# Shaping an antibody against the protease Prp

The antibody Fv studied here covers a patch of Prp, a ribosomal processing cysteine protease from Bacillota, made of a helix face, a strand and the loop that follows it. All structures and binding effects below come from computation, not measurement.

Target sequence: MIKVSVSYRGSSILHLSITGHAMSAKRGQDLVCASVSSIATGALNALDRMVSKACDLTLVKGEDALIEIKVLENGNHDVQIILQTVLAQLETIENQYSKYIHIAKQEV

Starting antibody: VH: QVQLVQSGAEVKKPGASVKVSCKASGYTFTDSYINWVRQAPGQGLEWMGDIIASSGYTQYDKKFQGRVTMTRDTSISTAYMELSRLRSDDTAVYYCARELLGKKIPEGGDVWGQGTTVTVSS VL: DIQMTQSPSFLSASVGDRVTITCRASQGIVKALAWYQQKPEKAPKRLIYAASKLDSGVPSRFSGSGSGTEFTLTISSLQPEDFATYYCQQYLLIPYTFGQGTKLEIK

In silico complex, binder last:
């Protein structure tokens, strides 16, 4: 099960993390893992290219694979456009593959 | 003082298997991945896969899927790579390389074994 | 798979020269890139990790830069012991591919 965690204040995302996206031998899970990995690495590249100092990025590989994005520049519009786009993409996958991915959102 | 020492050279026939060992010393083995990388004669480096020393979790390049098995024995701080159904194009030097766990971004292999030459010939 | 293309494949330079080796990724890899030096019949030695961070014990004449798809390794004043083959490696996505190598000869 891929787990996405989003923390926000009002409409602003402050933290986004993705765990459990390691590649799997199971056919349906492999497809979802590949899709989420593409979205997540695209997010890391976009943030690095466009707003390189605005977020703290963590990538842990292997069984305990983790992608974590912590917002440092609160109120940065470009950061929020990127993160909201990523969230919309992940929600699109969850809508079709809810057995394999879950998005948890919390107000902080 | 951190050191990876690999097993000796192997000569194999096509269709056989080889198992290369990599013994770690000078650090806490379970704090690392062990990467396996090979280099065919006169060629570049090719990543084959890695193993988390503590859990035994593995990742392989799909190119070796079904032929490679990476294992470890934490009691003797040793990682192993076994490659089966050998072909002549598996002739290479096989390296193990340590990568420390717990970093914010993966860092690649920081300490390498001396290499193990595997020759596959008929 | 992410392809890593090094340029040039072969380089000849004099002691004291400033040399630059480039590595281009087929897609963005953020800063997940290492540089290795390999001398004949020896294991590779990591010089740079995270695109720009120098390993301990590596001379300060070595430096790395870049992010995304374009990366450079620079040797500010070439020394005779720098004769080697240099490889970049990405480690964002498996397989963690290497560049084809740059052979550096000193004349």
């Amino acid at each position: 099960m891929i787990k996405v965690s989003v923390s926000y204040r009002g409409s602003s995302i402050l933290h986004l993390s993705i765990t459990g996206h390691a590649m799997s031998a199971k056919r349906g899970q492999d497809l979802v893992c590949a899709s989420v990995s593409s979205i997540a690495t695209g997010a890391l590249n976009a943030l690095d290219r466009m707003v390189s100092k605005a977020c703290d990025l963590t990538l842990v590989k292997g069984e305990d694979a983790l992608i974590e994005i912590k917002v440092l520049e609160n109120g940065n519009h470009d950061v929020q456009i990127i993160l909201q786009t990523v969230l919309a993409q992940l929600e699109t996958i969850e809508n079709q593959y809810s057995k394999y991915i879950h998005i948890a959102k919390q107000e902080v | 003082q951190v050191q990876l020492v690999q097993s000796g050279a192997e000569v194999k026939k096509p269709g056989a298997s080889v198992k290369v060992s990599c013994k770690a010393s000078g650090y806490t083995f379970t704090d690392s991945y062990i990467n396996w990388v090979r280099q065919a004669p006169g060629q570049g480096l090719e990543w084959m896969g890695d193993i988390i020393a503590s859990s035994g979790y593995t990742q392989y390049d799909k190119k070796f899927q079904g032929r490679v098995t990476m294992t470890r024995d934490t009691s003797i701080s040793t990682a192993y790579m076994e490659l089966s159904r050998l072909r002549s194009d598996d002739t290479a030097v096989y390296y193990c390389a340590r990568e420390l766990l717990g970093k914010k971004i993966p860092e690649g292999g920081d300490v390498w074994g001396q290499g193990t030459t595997v020759t596959v010939s008929s | 798979d992410i392809q890593m293309t090094q340029s040039p494949s072969f380089l000849s330079a004099s002691v004291g020269d400033r040399v630059t080796i480039t590595c281009r990724a087929s897609q963005g890899i953020v800063k997940a890139l290492a540089w290795y030096q390999q001398k004949p019949e020896k294991a590779p030695k990591r010089l740079i990790y995270a695109a720009s961070k120098l390993d301990s014990g590596v001379p300060s004449r070595f430096s790395g830069s870049g992010s995304g798809t374009e990366f450079t390794l620079t040797i500010s004043s070439l020394q005779p012991e720098d004769f080697a083959t240099y490889y970049c490696q990405q480690y964002l996505l498996i397989p963690y591919t290497f560049g084809q190598g740059t052979k550096l000869e000193i004349k």

Residues are numbered sequentially along each chain. At the start, light-chain CDR-L1 meets target helix residues L44, N45 and D48, while heavy-chain CDR-H3 follows the target strand from D56 to L59. Both chains surround target K61 in the loop. Each mutant is compared with the baseline, the best design so far.

## Heavy-chain Y33F with light-chain L93V and Y96F

What happens when two tyrosines lose their hydroxyls and a leucine shortens?

Prediction: Computed binding goes down sharply. In the baseline, both tyrosines lie against target K61, heavy-chain Y33 also hydrogen-bonds to its backbone, and light-chain L93 touches target T41. The mutant cannot be placed reliably, and no single mutation can be blamed.

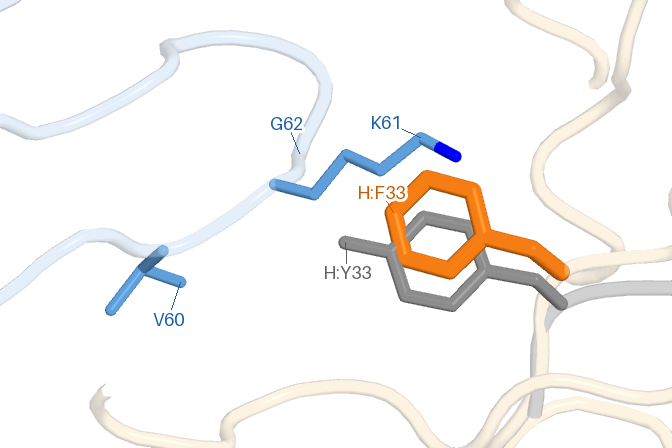
Heavy-chain Y33F near target V60, K61 and G62, with the old side chain gray, the new one orange and target residues blue. Each close-up shows one of several predicted models, with close polar atoms joined by dashes; some don't hold up in repeat predictions, and the text doesn't count them.

## Heavy-chain A53P and E107D with light-chain V30I

How does a proline fare alongside two conservative swaps?

Prediction: This mutant is a far poorer predicted binder, with no dependable placement. Of the original residues, only light-chain V30 steadily contacts the target, at L44, N45 and D48. Crowding there or altered heavy-chain loop shapes could be responsible.

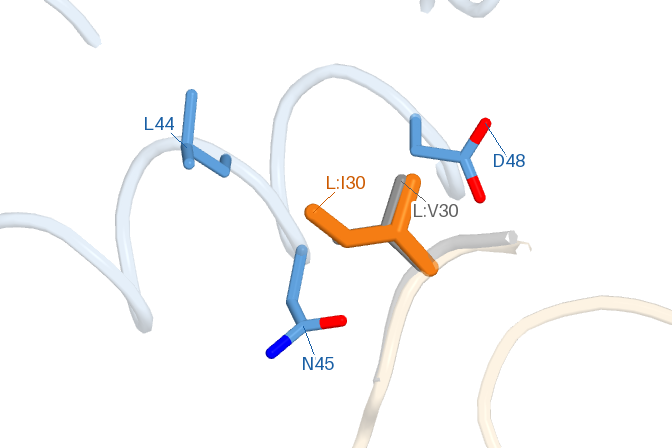
Light-chain V30I beside target L44, N45 and D48.

## Heavy-chain Y57V

Can valine stand in for this CDR-H2 tyrosine?

Prediction: Predicted binding is greatly reduced. The tyrosine rests on target G62 and E63, whereas the mutant's position is uncertain. A broad ring probably suits the backbone left exposed by glycine better than a short, branched side chain does.

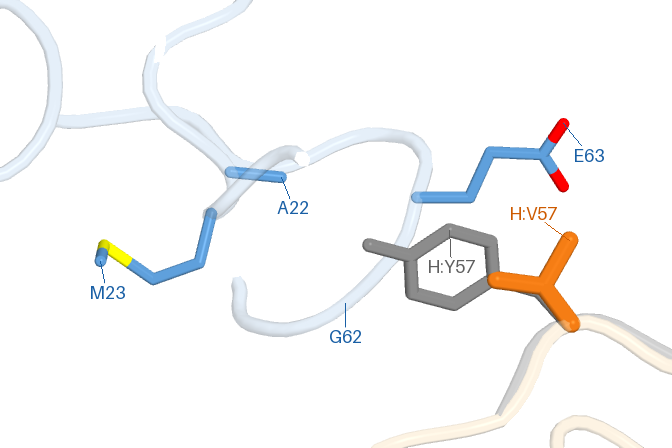
Heavy-chain Y57V, overlaid on the baseline pose, near target G62 and E63.

## Heavy-chain I105F

What does an aromatic ring do here in CDR-H3?

Prediction: Computed binding goes up. Isoleucine only grazes target L57 and L59, while phenylalanine sits against T58 and L59. Fuller coverage of the strand apparently outweighs the lost contact between heavy-chain P106 and target K61. I105F joins the baseline.

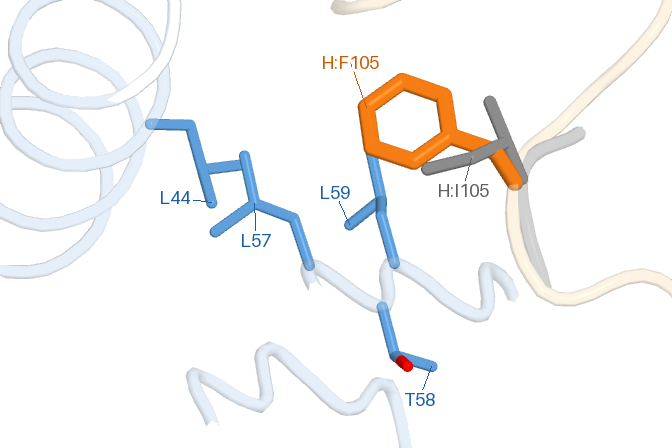
Heavy-chain I105F beside target L57, T58 and L59.

## Heavy-chain Y57E with light-chain G28P and L92W

What follows from an acid by the target loop and more bulk by its helix?

Prediction: The combination is predicted to be strongly deleterious. Light-chain P28 adds packing against target N45, and light-chain W92 reaches beyond target T41 to L44 and L59. However, heavy-chain E57 puts like charge near target E63, and target K61 loses its contacts with heavy-chain D50 and light-chain Y96. These costs may overwhelm the added packing.

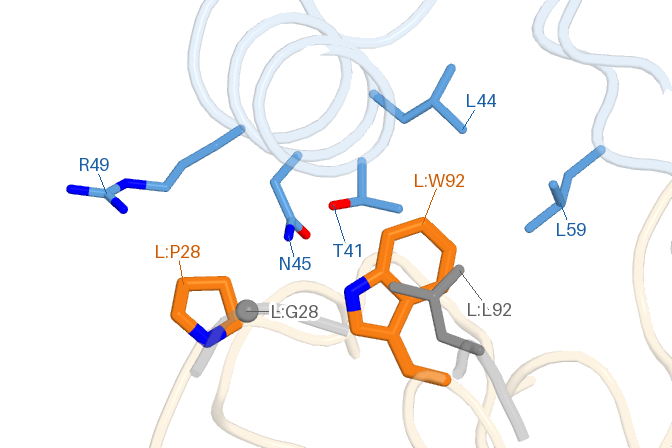
Light-chain L92W and G28P near target T41, L44, N45 and L59.

## Heavy-chain K103N with light-chain L92E and Y96F

How does the interface respond to changes in both CDR3 loops?

Prediction: Computed binding drops steeply, and no trustworthy arrangement emerges. Heavy-chain K103 only skims the target, but light-chain L92 and Y96 contact target T41 and K61, respectively. Putting a charge where leucine normally packs is one possible cost.

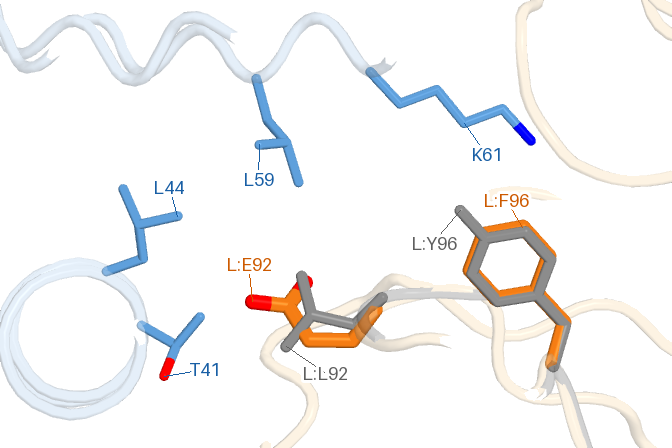
Light-chain L92E and Y96F, overlaid on the baseline pose, near target T41, L59 and K61.

## Light-chain V30L

Does a longer hydrophobic side chain suit CDR-L1?

Prediction: The mutation is predicted to diminish binding. Leucine still touches target L44 and D48, but gives up valine's packing and backbone hydrogen bond with target N45. The salt bridge from light-chain K31 to target D48 also disappears, suggesting a local shift.

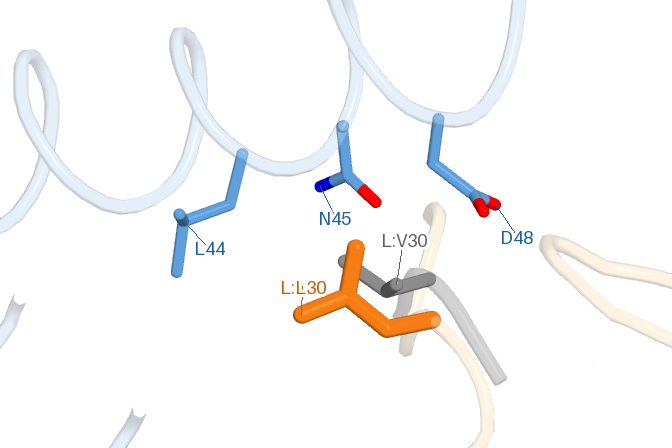
Light-chain V30L beside target L44, N45 and D48.

## Heavy-chain Y33Q and Y57H with light-chain L92E

Can more polar residues take over these contacts?

Prediction: The result is a much poorer predicted binder, with an unresolved binding mode. The original side chains cover target K61, G62, E63 and T41, so lost aromatic and hydrophobic surface is a plausible cause.

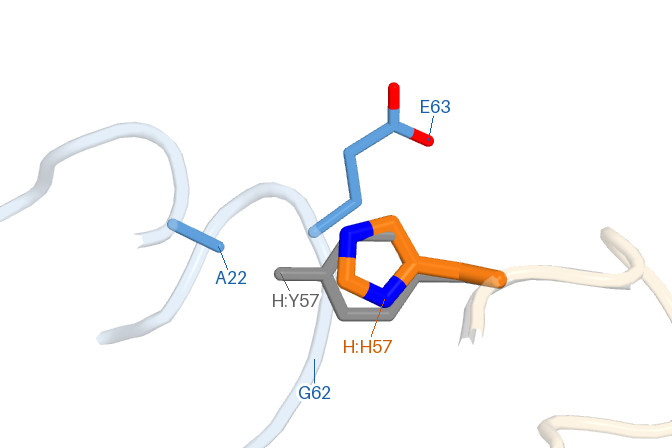
Heavy-chain Y57H, overlaid on the baseline pose, near target A22, G62 and E63.

## Heavy-chain I52R

What does a positive charge in CDR-H2 do?

Prediction: Predicted binding is essentially unchanged. Isoleucine hardly reaches target G62 and E63, while arginine forms salt bridges with E63 and D64. The cost of drawing these charges out of water may cancel their attraction. The baseline stays as it is.

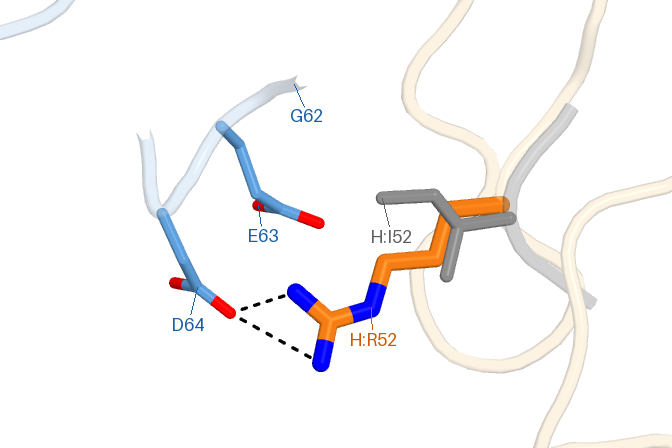
Heavy-chain I52R beside target G62, E63 and D64.

## Heavy-chain F105Y and P106V with light-chain V30S

What comes of adding two hydroxyls and removing a proline?

Prediction: Computed binding falls markedly, leaving the new contacts unknown. In the baseline, both heavy-chain residues touch target L59, and light-chain V30 touches target L44. Polarity near these leucines, or a looser CDR-H3, could be unfavorable.

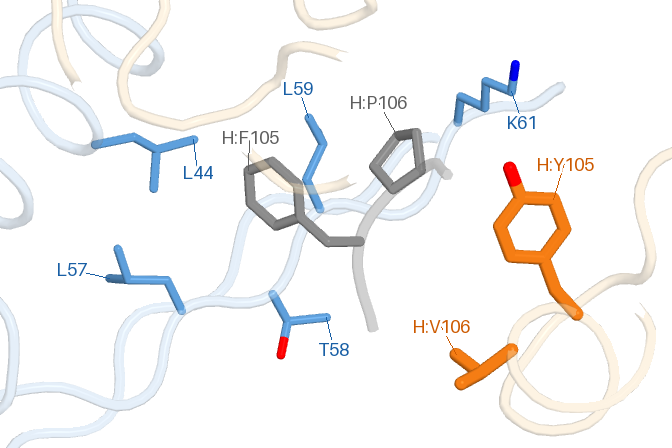
Heavy-chain F105Y and P106V, overlaid on the baseline pose, near target T58, L59 and K61.

## Heavy-chain Y33W, I52L and K104R

Do swaps within the same chemical families matter?

Prediction: Together they are predicted to be neutral, and they are not kept. Heavy-chain W33 lies against target K61 and G62 without tyrosine's hydrogen bond, and heavy-chain L52 makes no lasting contact. Heavy-chain R104 loses packing with target T58 but retains the D56 salt bridge and L59 backbone bond. Preserving ring and charge may be enough.

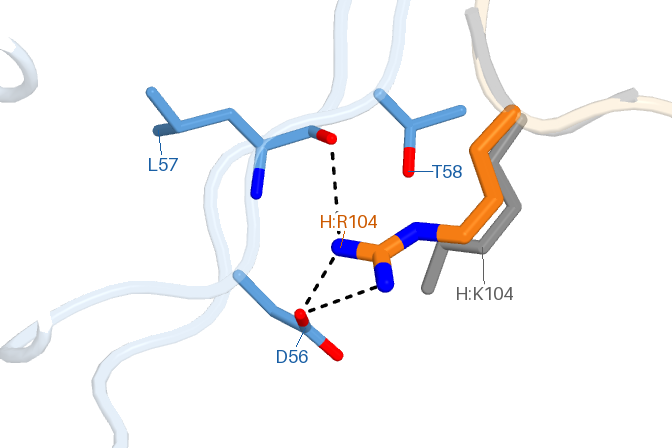
Heavy-chain K104R beside target D56, L57 and T58.

## Heavy-chain Y33F, I52Y and P106G

How do two aromatic substitutions combine with a glycine?

Prediction: Predicted binding is reduced. Heavy-chain F33 contacts target K61 and G62 without a hydrogen bond, and heavy-chain Y52 finds no steady partner. Glycine gives up most of proline's contact with target L59, whose backbone bond moves from heavy-chain K104 to F105. A more flexible CDR-H3 may be slipping along the strand.

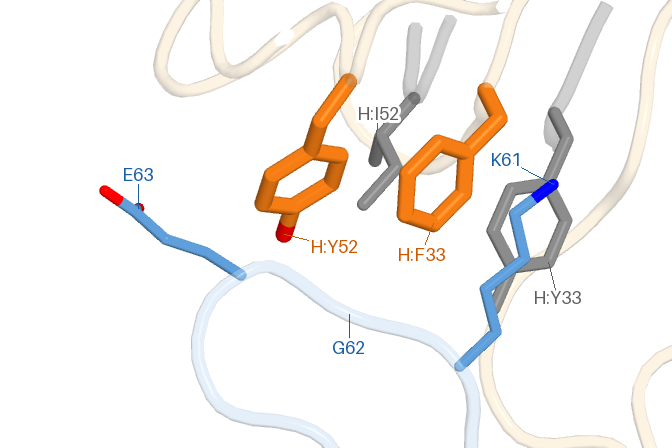
Heavy-chain Y33F and I52Y near target K61, G62 and E63.

## Heavy-chain Y57L

Can leucine do the tyrosine's job?

Prediction: This mutant is a poorer predicted binder. Leucine leaves target G62 and E63 and only brushes S24. Target K61 also loses its contacts with heavy-chain D50 and light-chain Y96. As with valine, hydrophobicity alone seems insufficient to seat the target loop.

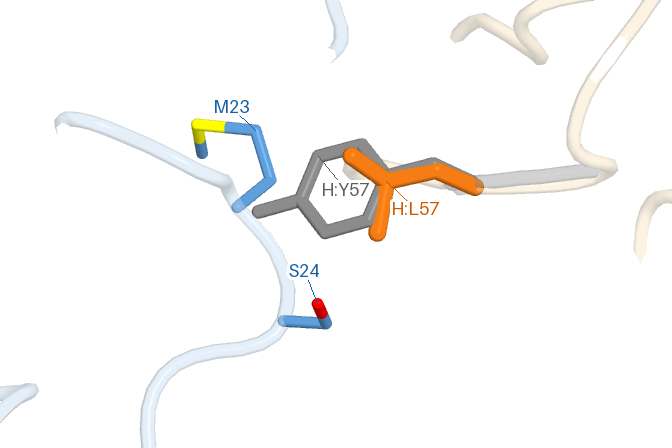
Heavy-chain Y57L near target M23 and S24, with the old binder overlaid on the new pose.

## Heavy-chain D50T

What if this CDR-H2 acid becomes uncharged?

Prediction: The mutation is predicted to diminish binding severely, and the modelled complex is unreliable. Aspartate forms a salt bridge with target K61 that threonine cannot make. With antibody side chains around it, that lysine probably needs the countercharge.

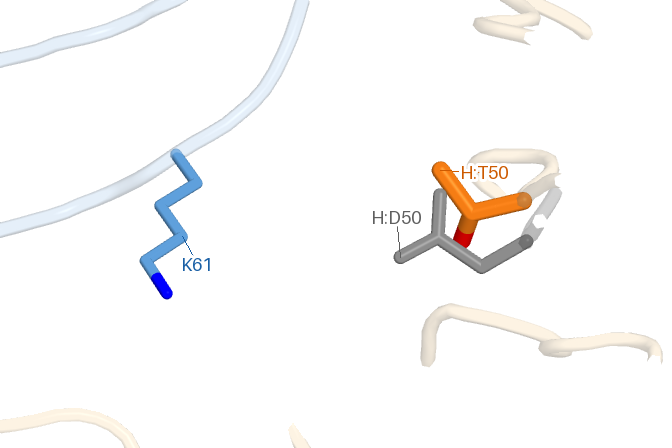
Heavy-chain D50T beside target K61.

## Heavy-chain F105Y and P106A with light-chain G28T

How does a tyrosine–alanine pair in CDR-H3 fare with a threonine in CDR-L1?

Prediction: Computed binding goes far down, with no clear placement. The mutations alter two residues covering target L59 and a glycine whose backbone bonds to target N45. Both mutants containing heavy-chain F105Y also lack P106, so the tyrosine's own effect is unknown.

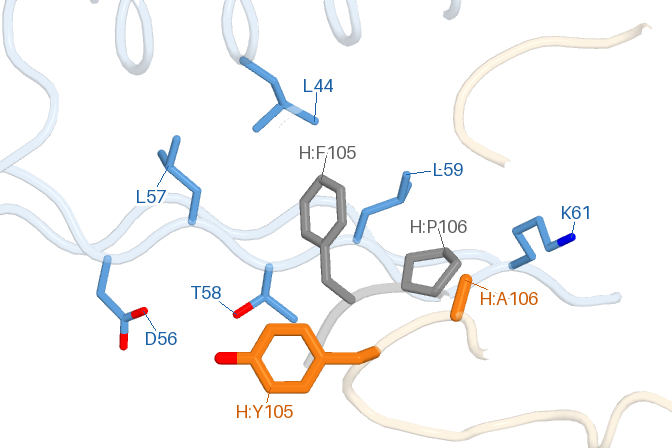
Heavy-chain F105Y and P106A near target L57, T58 and L59.

## Heavy-chain I52R with light-chain V30L and K31R

What happens when two previously tried mutations meet another arginine?

Prediction: The combination is predicted to boost binding, and it becomes the baseline. Heavy-chain R52 again bridges to target E63 and D64. Light-chain L30 touches target L44 and D48, while light-chain R31 holds the D48 salt bridge that lysine loses with V30L alone. Heavy-chain F105 gains target L57, and light-chain L92 moves from target T41 to L59.

Separately, I52R is predicted to be neutral and V30L deleterious. Arginine's reach may accommodate the leucine, but K31R is not tested alone, so credit belongs to the set.

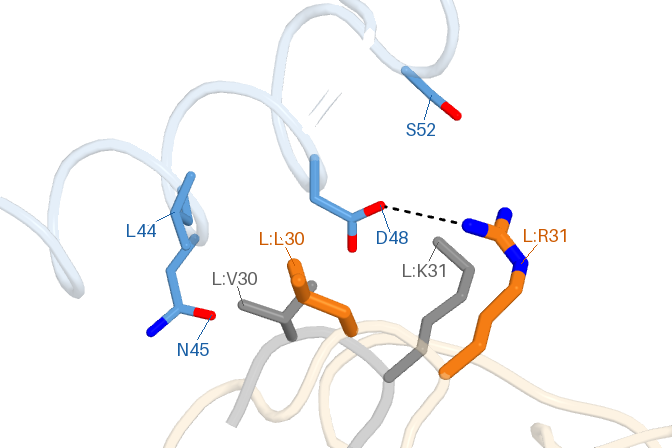
Light-chain V30L and K31R near target L44, N45, D48 and S52.

## Light-chain I94E

Does adding a charge at this CDR-L3 position matter?

Prediction: Computed binding goes down, so the mutation is dropped. Neither side chain steadily touches the target, and direct contacts do not explain the result. Light-chain Y96 loses a hydrogen bond to target K61, hinting at an indirect effect.

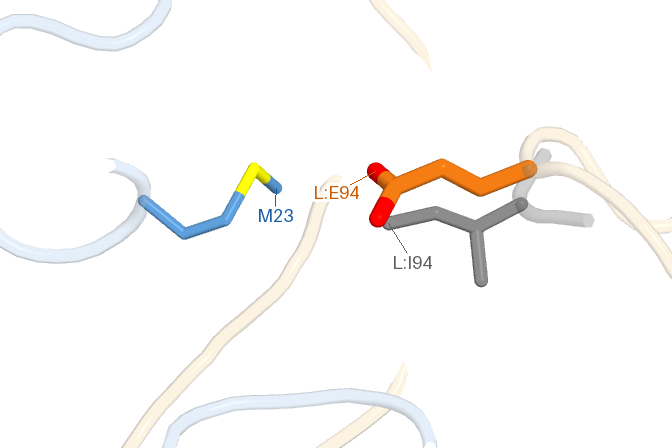
Light-chain I94E with target M23.

## What Prp wants from a binder

The best design carries heavy-chain I52R and I105F with light-chain V30L and K31R, and is a far better predicted binder than the starting antibody.

Final antibody: VH: QVQLVQSGAEVKKPGASVKVSCKASGYTFTDSYINWVRQAPGQGLEWMGDIRASSGYTQYDKKFQGRVTMTRDTSISTAYMELSRLRSDDTAVYYCARELLGKKFPEGGDVWGQGTTVTVSS VL: DIQMTQSPSFLSASVGDRVTITCRASQGILRALAWYQQKPEKAPKRLIYAASKLDSGVPSRFSGSGSGTEFTLTISSLQPEDFATYYCQQYLLIPYTFGQGTKLEIK

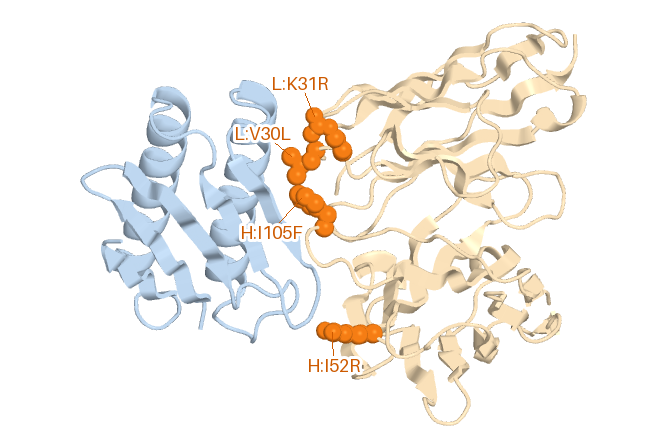
The final complex, with the target pale blue, the antibody pale orange and side chains that differ from the start as orange spheres.

At the target loop, the predictions favor acids and rings around K61: heavy-chain D50, E99 and Y33, plus light-chain Y96. They also favor heavy-chain Y57 over target G62 and E63, with heavy-chain R52 a compatible partner for target E63 and D64.

Along the strand, they favor a positive residue at heavy-chain 104 for target D56, followed by phenylalanine and proline to cover target L59. At the helix, they favor a hydrophobic residue at light-chain 30 beside a positive one at 31 that keeps its salt bridge to target D48.

The predictions argue against heavy-chain D50T, aliphatic replacements for heavy-chain Y57, and light-chain I94E or V30L alone. Replacing heavy-chain P106 or making light-chain L92 acidic also looks unfavorable, although that evidence comes only from combined mutations.